A tyrosine on a strand, with leucines and an isoleucine nearby, marks the site considered here on a nucleotidyltransferase domain-containing protein from Bacteroidota. The binder is an antibody Fv, numbered sequentially along each chain. Every structure and outcome below is computed rather than measured.

Target sequence: MRDLILDKKHIDALCQEHKVENLYLFGSVLSENYNDSSDIDILVKFSPMDLYDYFDNYLSLKDALSQYFGKEVDLVEVQALKNPILIQSINTNKYQIYGRKNPEILV

Starting design, the first baseline: VH: QITLKESGPTLVKPTQTLTLTCTFSGFSLGLVAVSISWIRQPPGKALEWLASIDMFDDKKYNPSLKSRLTVTKDTSKNQVVLTMTNMDPVDTATYYCARALMKTFFYWGQGTLVTVSS VL: DIQMTQSPSSLSTSVGDRVTITCRASQDITDKLAWYQQKPGKAPKLLIYDASTLRSGVASRFSGSGSGTDFTFTISSLQPEDVATYFCQQAIPYSLTFGQGTKLEIK

Predicted structure:
Amino acid sequence: MRDLILDKKHIDALCQEHKVENLYLFGSVLSENYNDSSDIDILVKFSPMDLYDYFDNYLSLKDALSQYFGKEVDLVEVQALKNPILIQSINTNKYQIYGRKNPEILV
Amino acid sequence: QITLKESGPTLVKPTQTLTLTCTFSGFSLGLVAVSISWIRQPPGKALEWLASIDMFDDKKYNPSLKSRLTVTKDTSKNQVVLTMTNMDPVDTATYYCARALMKTFFYWGQGTLVTVSS
Amino acid sequence: DIQMTQSPSSLSTSVGDRVTITCRASQDITDKLAWYQQKPGKAPKLLIYDASTLRSGVASRFSGSGSGTDFTFTISSLQPEDVATYFCQQAIPYSLTFGQGTKLEIK
């Protein structure tokens, strides 16, 4: 099972339930080297929400995505990115799976 | 094993509409970051990208040919279809379908030669 | 529209020689450049992507370098089976364009 298959309707529902503004894949899942042992790297931007709800929402989304893919998910928030080398790598090699298709969202 | 195969007419008259079908196996169009593209090559000339379609039904077209091109998919049949209107003898070429990962073409069909002549 | 200019248009050298082919983009394409090999009557084969990344299963005598607008493809020691036409391709989001090709022959 080397290929990652994605059901748009299911992803849309998960993102709506968790107040996701944008969701992206990055890292090895976008490469020919992706395999059954690879983690899935996911970048998320949330819509504004109550700070008290934030952490539970993050964990709930991470768990739902891990269950959906049947694999470990490394869920990274846009605002948590600080390493400029990683930021540049993600900006040049990411794939949007949810949200408005607008090219102006850079991390 | 991933395969792609082009099918359709090999001879078309000028002004007619060309319809080509790419039938693929060994993967689904539900695959993330994968798209199917149509690329042509006139005899002895450079490759020319025509159109692409991905799992979200997001379609991209060569701007110089966009008014003549339509790409669609049928996920239940593992098919992608190209339609090109108002064919002209200069459109004589080998037409390929290819699978891209992040806009780089890792897998190609064998190609089908389409001749446009009266 | 991004034009890709290859040089030379044709090349005739001996087995064992080092071969160098260049590709210039009309504007900055970062490292989003691929190299293909095509033999007569066959579909192209991807050799190199992201300017310098060798596709899995491709012989190590092939290499690529460059970023921005100027790119180089190298065969370190030409083999008889390397007789083909070589194309570059830019992979920037809106419009994919190919170079005109370099026909490689053996003397």

## Variant 1

Q: What follows from mutating heavy alanine 33 to tryptophan and heavy phenylalanine 56 to glutamate?

A: The modelled interface deteriorates sharply, and no reliable pose emerges. Both original residues touch target Tyr95. Tryptophan may crowd it, while glutamate would bring charge beside the hydrophobic target Leu6 and Ile97.

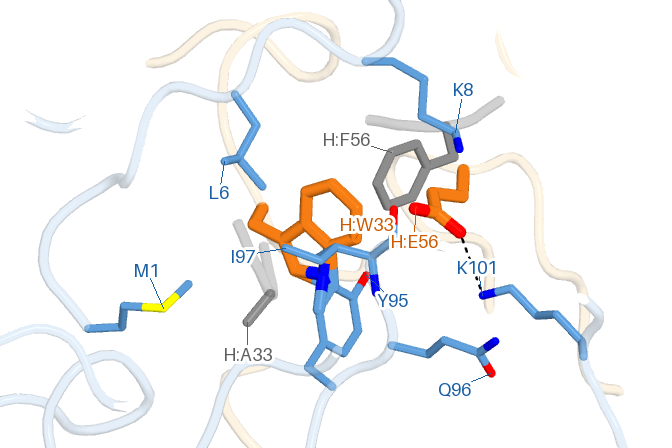
Heavy alanine 33 to tryptophan and phenylalanine 56 to glutamate, with old side chains gray, new ones orange, and target residues including Leu6, Tyr95 and Ile97 blue. Throughout, dashed lines are the polar contacts of just the one model drawn; some don't hold up in repeat predictions, and the text doesn't count them.

## Variant 2

Q: How do heavy phenylalanine 56 to glycine and light tyrosine 49 to arginine fare?

A: They are far inferior by the score, leaving the antibody's placement uncertain. Glycine removes the ring lying against target Tyr95 and Ile97. Light Tyr49 hydrogen-bonds to target Glu32, and offering a complementary charge there does not rescue the pair.

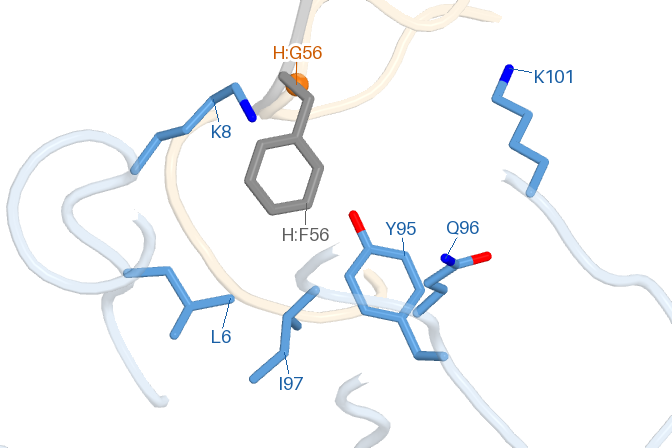
Heavy phenylalanine 56 to glycine, with target Leu6, Tyr95 and Ile97.

## Variant 3

Q: What about heavy leucine 31 to phenylalanine, alanine 33 to tryptophan and methionine 102 to isoleucine?

A: The modelled interface deteriorates greatly. The original residues meet target Asp3 and Ile5, Tyr95, and Leu30, respectively. Crowding is plausible, but there is no dependable pose to check.

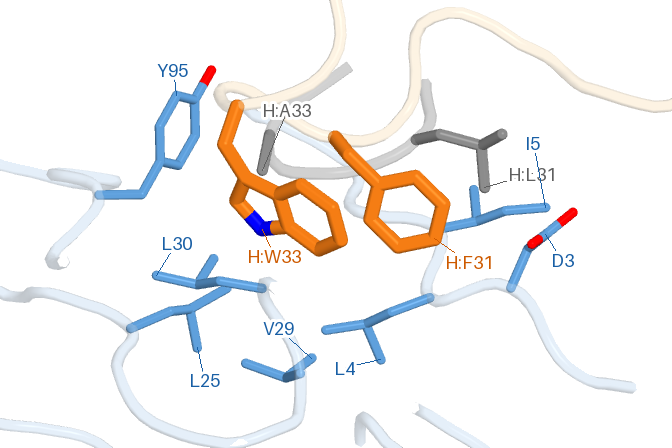
Heavy leucine 31 to phenylalanine and alanine 33 to tryptophan, overlaid on the baseline pose with target Asp3, Ile5 and Tyr95.

## Variant 4

Q: What comes of heavy leucine 101 to isoleucine and methionine 102 to tyrosine?

A: By the score, this variant is far inferior, and its pose is unresolved. The original side chains rest against target Ser31 and Leu30, a loop that may not accommodate the altered branching, the rigid ring, or both.

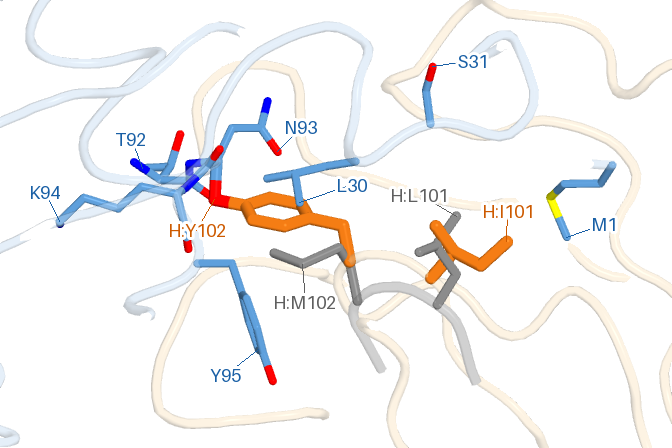
Heavy leucine 101 to isoleucine and methionine 102 to tyrosine, with target Leu30 and Ser31.

## Variant 5

Q: How do heavy valine 32 to methionine and leucine 101 to valine compare?

A: The modelled interface deteriorates severely, with no convincing pose. Heavy Val32 nestles among target Leu4, Leu6, Leu25 and Tyr95, where methionine may be too long. Heavy Val101 might also fall short of target Ser31.

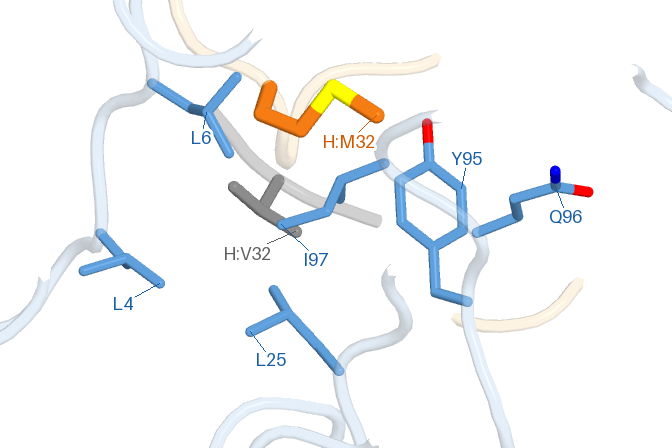
Heavy valine 32 to methionine, overlaid on the baseline pose with target Leu4, Leu6 and Leu25.

## Variant 6

Q: What happens with heavy valine 32 to isoleucine, heavy alanine 33 to proline and light tyrosine 94 to histidine?

A: The result is far inferior by the score and cannot be placed reliably. Proline could distort the backbone through which heavy Val32 hydrogen-bonds to target Leu4. Light Tyr94 has no consistent target contact to lose.

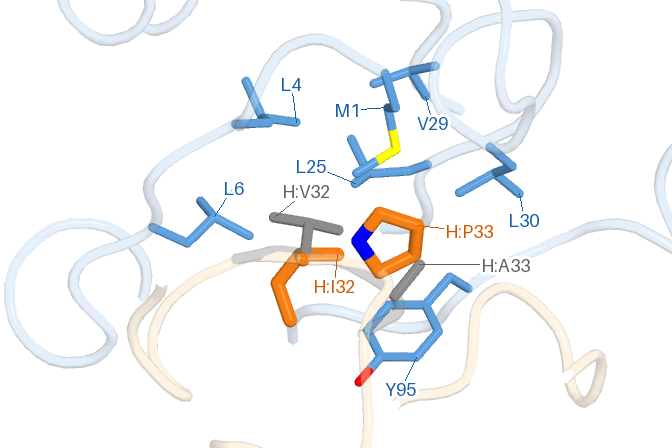
Heavy valine 32 to isoleucine and alanine 33 to proline, with target Leu4, Leu25 and Tyr95.

## Variant 7

Q: What do heavy leucine 31 to threonine and phenylalanine 56 to valine do?

A: The modelled interface improves greatly, and both mutations enter the baseline. The pose shifts: heavy Thr31 takes over from heavy Gly30 the backbone hydrogen bond to target Leu6, and heavy Val56 lies along target Gln96, Ile97 and Tyr98. Heavy Val32 leaves target Leu4 for Asp3, and the heavy Val34 backbone bonds to target Tyr95. The smaller side chains may permit this realignment, though their contributions cannot be separated.

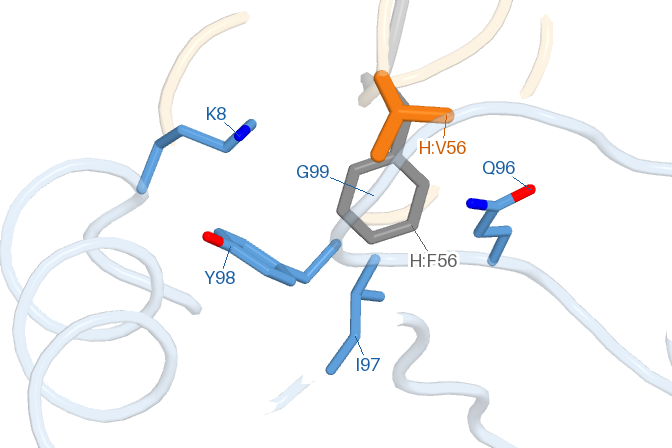
Heavy phenylalanine 56 to valine, with the old binder overlaid on the new pose beside target Gln96, Ile97 and Tyr98.

## Variant 8

Q: What about heavy threonine 31 to alanine, heavy phenylalanine 106 to tyrosine and light arginine 55 to histidine?

A: This variant is superior by the score and becomes the baseline. Light His55 hydrogen-bonds to target Glu32, which arginine only grazes, while light Tyr49 gives up its own bond there. Heavy Tyr106 additionally reaches target Met1, and heavy Ala31 keeps the backbone bond to target Leu6. The gains apparently outweigh the losses, which include heavy Val56 contact with target Tyr98.

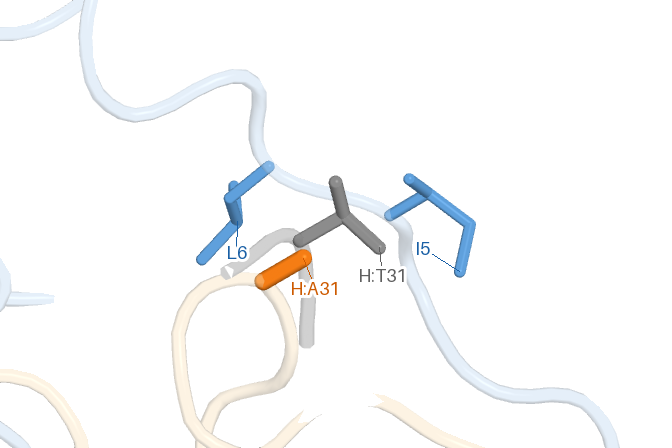
Heavy threonine 31 to alanine, with target Ile5 and Leu6.

## Variant 9

Q: What follows from returning heavy alanine 31 to threonine and light histidine 55 to arginine?

A: The modelled interface deteriorates, so the baseline stands. The backbone bond to target Leu6 persists, but light Arg55 does not bond to target Glu32. That loss is a plausible cause, even though light Tyr49 recovers its bond.

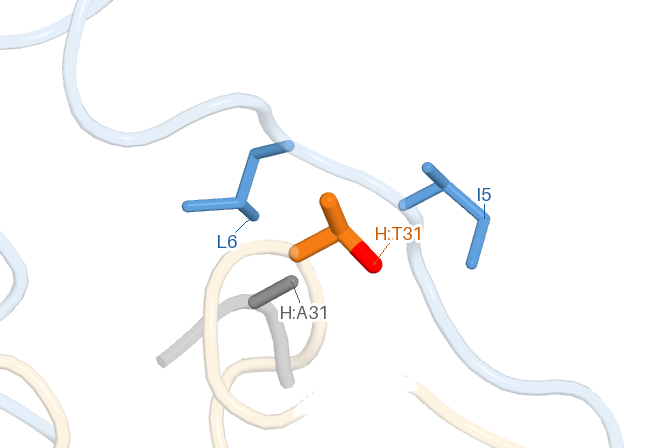
Heavy alanine 31 to threonine, with target Ile5 and Leu6.

## Variant 10

Q: How do heavy valine 32 to histidine and light isoleucine 92 to glutamine fare?

A: They prove far inferior by the score, yielding no trustworthy pose. The valine touches target Asp3 and the isoleucine target Thr92. Polar replacements of different shape may spoil either fit.

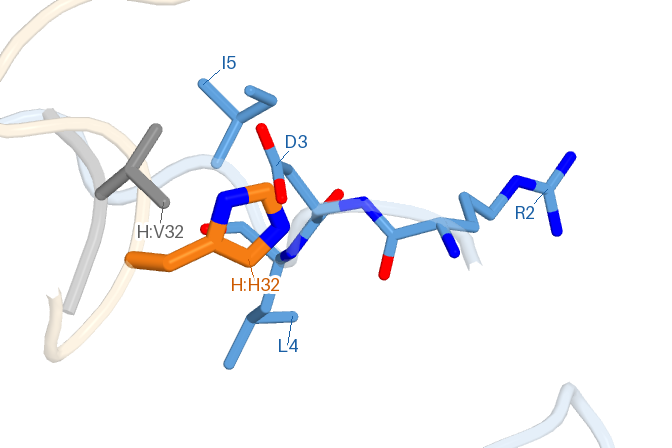
Heavy valine 32 to histidine, overlaid on the baseline pose with target Asp3, Leu4 and Ile5.

## Variant 11

Q: What comes of heavy valine 32 to isoleucine, heavy valine 34 to leucine and light histidine 55 to lysine?

A: The modelled interface deteriorates sharply. In a shifted pose, heavy Ile32 reaches target Leu4, Leu6, Leu25 and Phe69. However, heavy backbone bonds to target Leu6 and Tyr95 disappear, and light Lys55 scarcely meets target Glu32. Extra hydrophobic contact seems not to repay those hydrogen bonds.

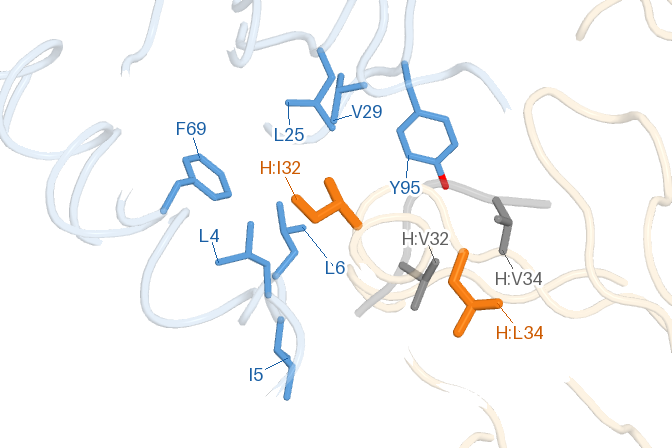
Heavy valine 32 to isoleucine and valine 34 to leucine, with target Leu6, Phe69 and Tyr95.

## Variant 12

Q: What do heavy aspartate 58 to tryptophan and light histidine 55 to methionine do?

A: By the score they are far inferior, and the pose is uncertain. Tryptophan removes a negative charge beside target Lys101, and methionine cannot donate a side-chain hydrogen bond to target Glu32. Either loss could matter.

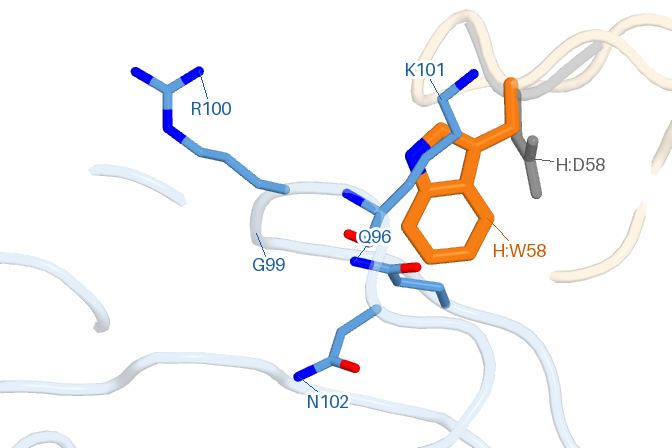
Heavy aspartate 58 to tryptophan, overlaid on the baseline pose with target Arg100 and Lys101.

## Variant 13

Q: How do heavy valine 56 to phenylalanine and light histidine 55 to arginine compare?

A: The modelled interface holds about level, and the baseline stays. Light Arg55 loses the bond to target Glu32, while heavy Phe56 meets target Lys8, Tyr95 and Ile97. Heavy Gly30 and Val32 resume their starting backbone bonds. Phenylalanine thus appears workable here, with a different alignment.

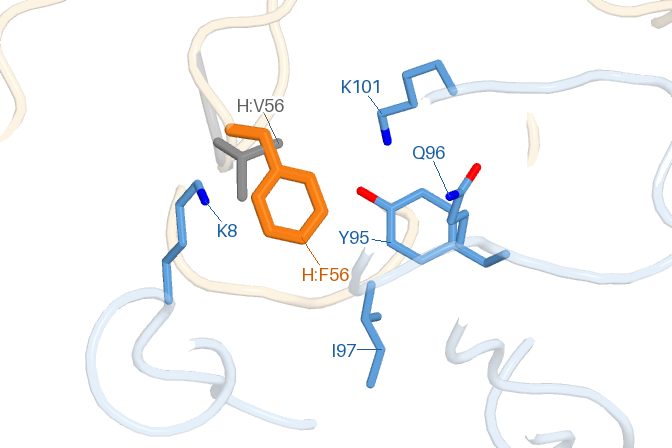
Heavy valine 56 to phenylalanine, with the old binder overlaid on the new pose beside target Lys8, Tyr95 and Ile97.

## Variant 14

Q: What happens with heavy glycine 30 to aspartate and alanine 31 to threonine?

A: The modelled interface improves, and both mutations join the baseline. Heavy Asp30 makes a backbone-to-backbone hydrogen bond with target Lys8, which glycine only brushes. Heavy Thr31 keeps the bond to target Leu6, and heavy Val56 regains target Tyr98. Extended backbone pairing may explain the gain, although neither mutation is tested alone.

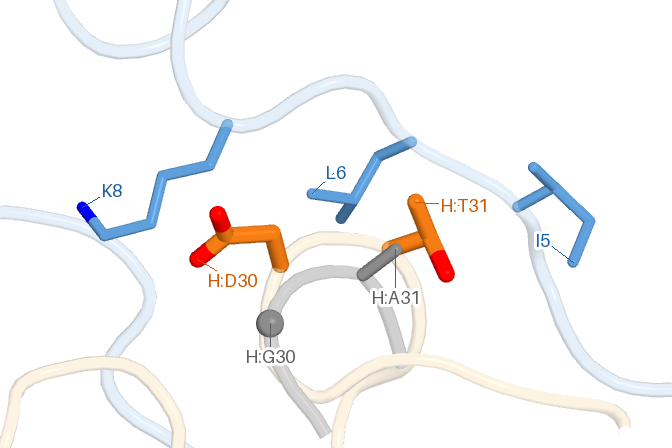
Heavy glycine 30 to aspartate and alanine 31 to threonine, with target Ile5, Leu6 and Lys8.

## Variant 15

Q: What about heavy valine 34 to isoleucine and valine 56 to histidine?

A: This pair is inferior by the score. Heavy His56 bonds to the target Gln96 backbone, but the pose shifts and heavy Ile34 loses hold of target Tyr95. The heavy loop's backbone pairing slips from target Leu6 and Lys8 to Leu4 and Leu6, seemingly a poor trade here.

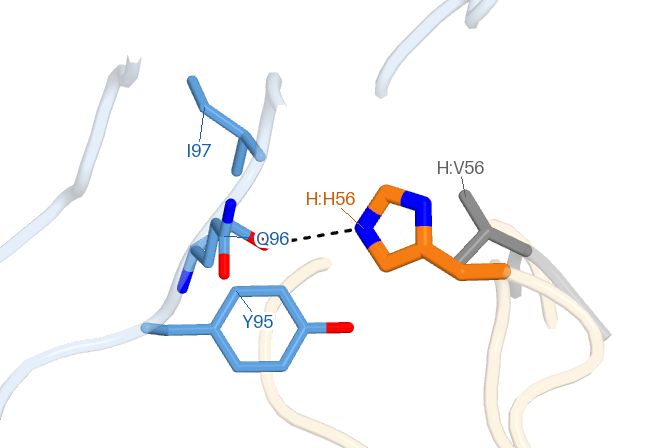
Heavy valine 56 to histidine, with the old binder overlaid on the new pose beside target Tyr95, Gln96 and Ile97.

## Variant 16

Q: What follows from heavy threonine 31 to serine, heavy leucine 101 to tyrosine and light tyrosine 49 to glycine?

A: The modelled interface deteriorates. Heavy Ser31 preserves the backbone bond to target Leu6, and heavy Tyr101 bonds to the target Val29 backbone. Target Glu32, however, loses both the light Tyr49 ring and its bond to the light Ser56 backbone, which may be the larger effect.

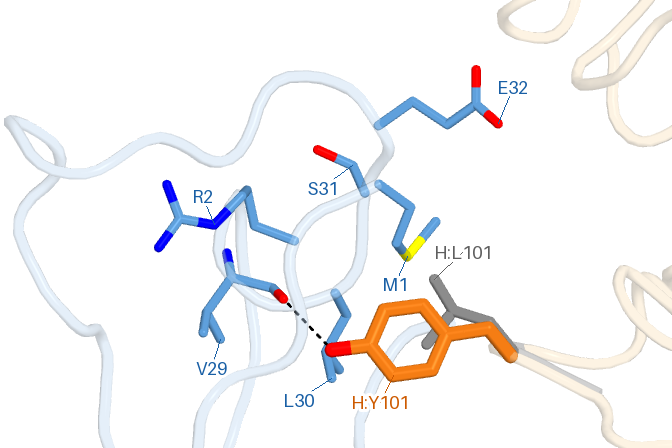
Heavy leucine 101 to tyrosine, with target Met1, Val29 and Leu30.

## Variant 17

Q: How do heavy tyrosine 107 to methionine, light tyrosine 49 to phenylalanine and light serine 56 to alanine fare?

A: Together they are far inferior by the score. Light Phe49 still touches target Glu32, but light Ala56 lacks the backbone bond to it. Heavy Met107 loses target Met1, and heavy Leu101 loses target Ser31. Several modest losses may add up.

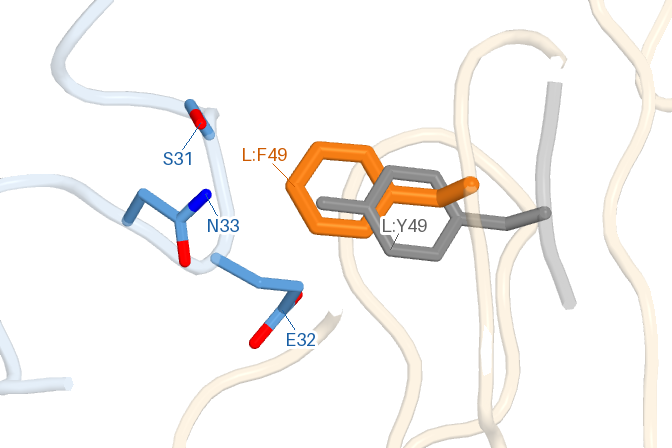
Light tyrosine 49 to phenylalanine, with target Ser31, Glu32 and Asn33.

## Variant 18

Q: What comes of heavy alanine 33 to proline, heavy methionine 55 to glutamine and light histidine 55 to arginine?

A: The modelled interface deteriorates severely, leaving no reliable pose. Heavy Met55 sits among target Leu6, Lys8, Tyr95 and Ile97, a largely hydrophobic patch that may suit glutamine poorly. Proline beside target Tyr95 and removal of the histidine at target Glu32 could also contribute.

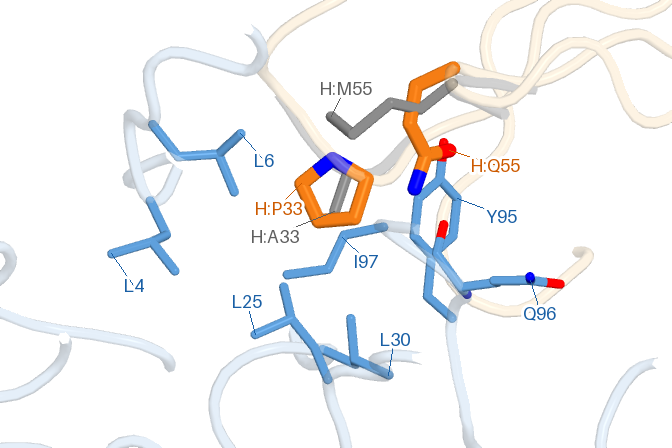
Heavy alanine 33 to proline and methionine 55 to glutamine, overlaid on the baseline pose with target Leu6, Tyr95 and Ile97.

## What the predictions favor

Variant 14 is the best overall, far superior to the start by the score, with a confidently predicted interface. It carries heavy Asp30, Thr31, Val56 and Tyr106, and light His55.

Final design: VH: QITLKESGPTLVKPTQTLTLTCTFSGFSLDTVAVSISWIRQPPGKALEWLASIDMVDDKKYNPSLKSRLTVTKDTSKNQVVLTMTNMDPVDTATYYCARALMKTFYYWGQGTLVTVSS VL: DIQMTQSPSSLSTSVGDRVTITCRASQDITDKLAWYQQKPGKAPKLLIYDASTLHSGVASRFSGSGSGTDFTFTISSLQPEDVATYFCQQAIPYSLTFGQGTKLEIK

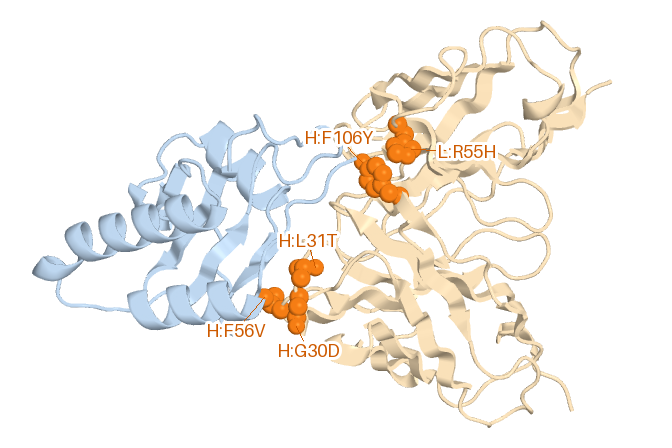
The final complex, with the target pale blue, the binder pale orange and side chains that differ from the start as orange spheres.

The predictions favor backbone pairing of heavy Asp30 and Thr31 with target Lys8 and Leu6; alanine or serine at heavy 31 also keeps its bond. They favor compact heavy Val32, Ala33 and Val34 beside target Asp3 and Tyr95, and hydrophobic heavy Met55 and Val56 along the target's Tyr95 strand, with phenylalanine a possible alternative at heavy 56.

Elsewhere, aliphatic heavy Leu101 and Met102 cover target Leu30, heavy Arg99 forms a salt bridge with target Asp3, and heavy Tyr106 and Tyr107 meet target Met1. Around target Glu32, the models favor the ring of light Tyr49 and hydrogen bonds from light His55 and the light Ser56 backbone.

The predictions argue against enlarging heavy 32 to 34, proline at heavy 33, glycine or glutamate at heavy 56, and stripping contacts from target Glu32. Because every variant combines mutations, these preferences remain inferences from the combinations tried.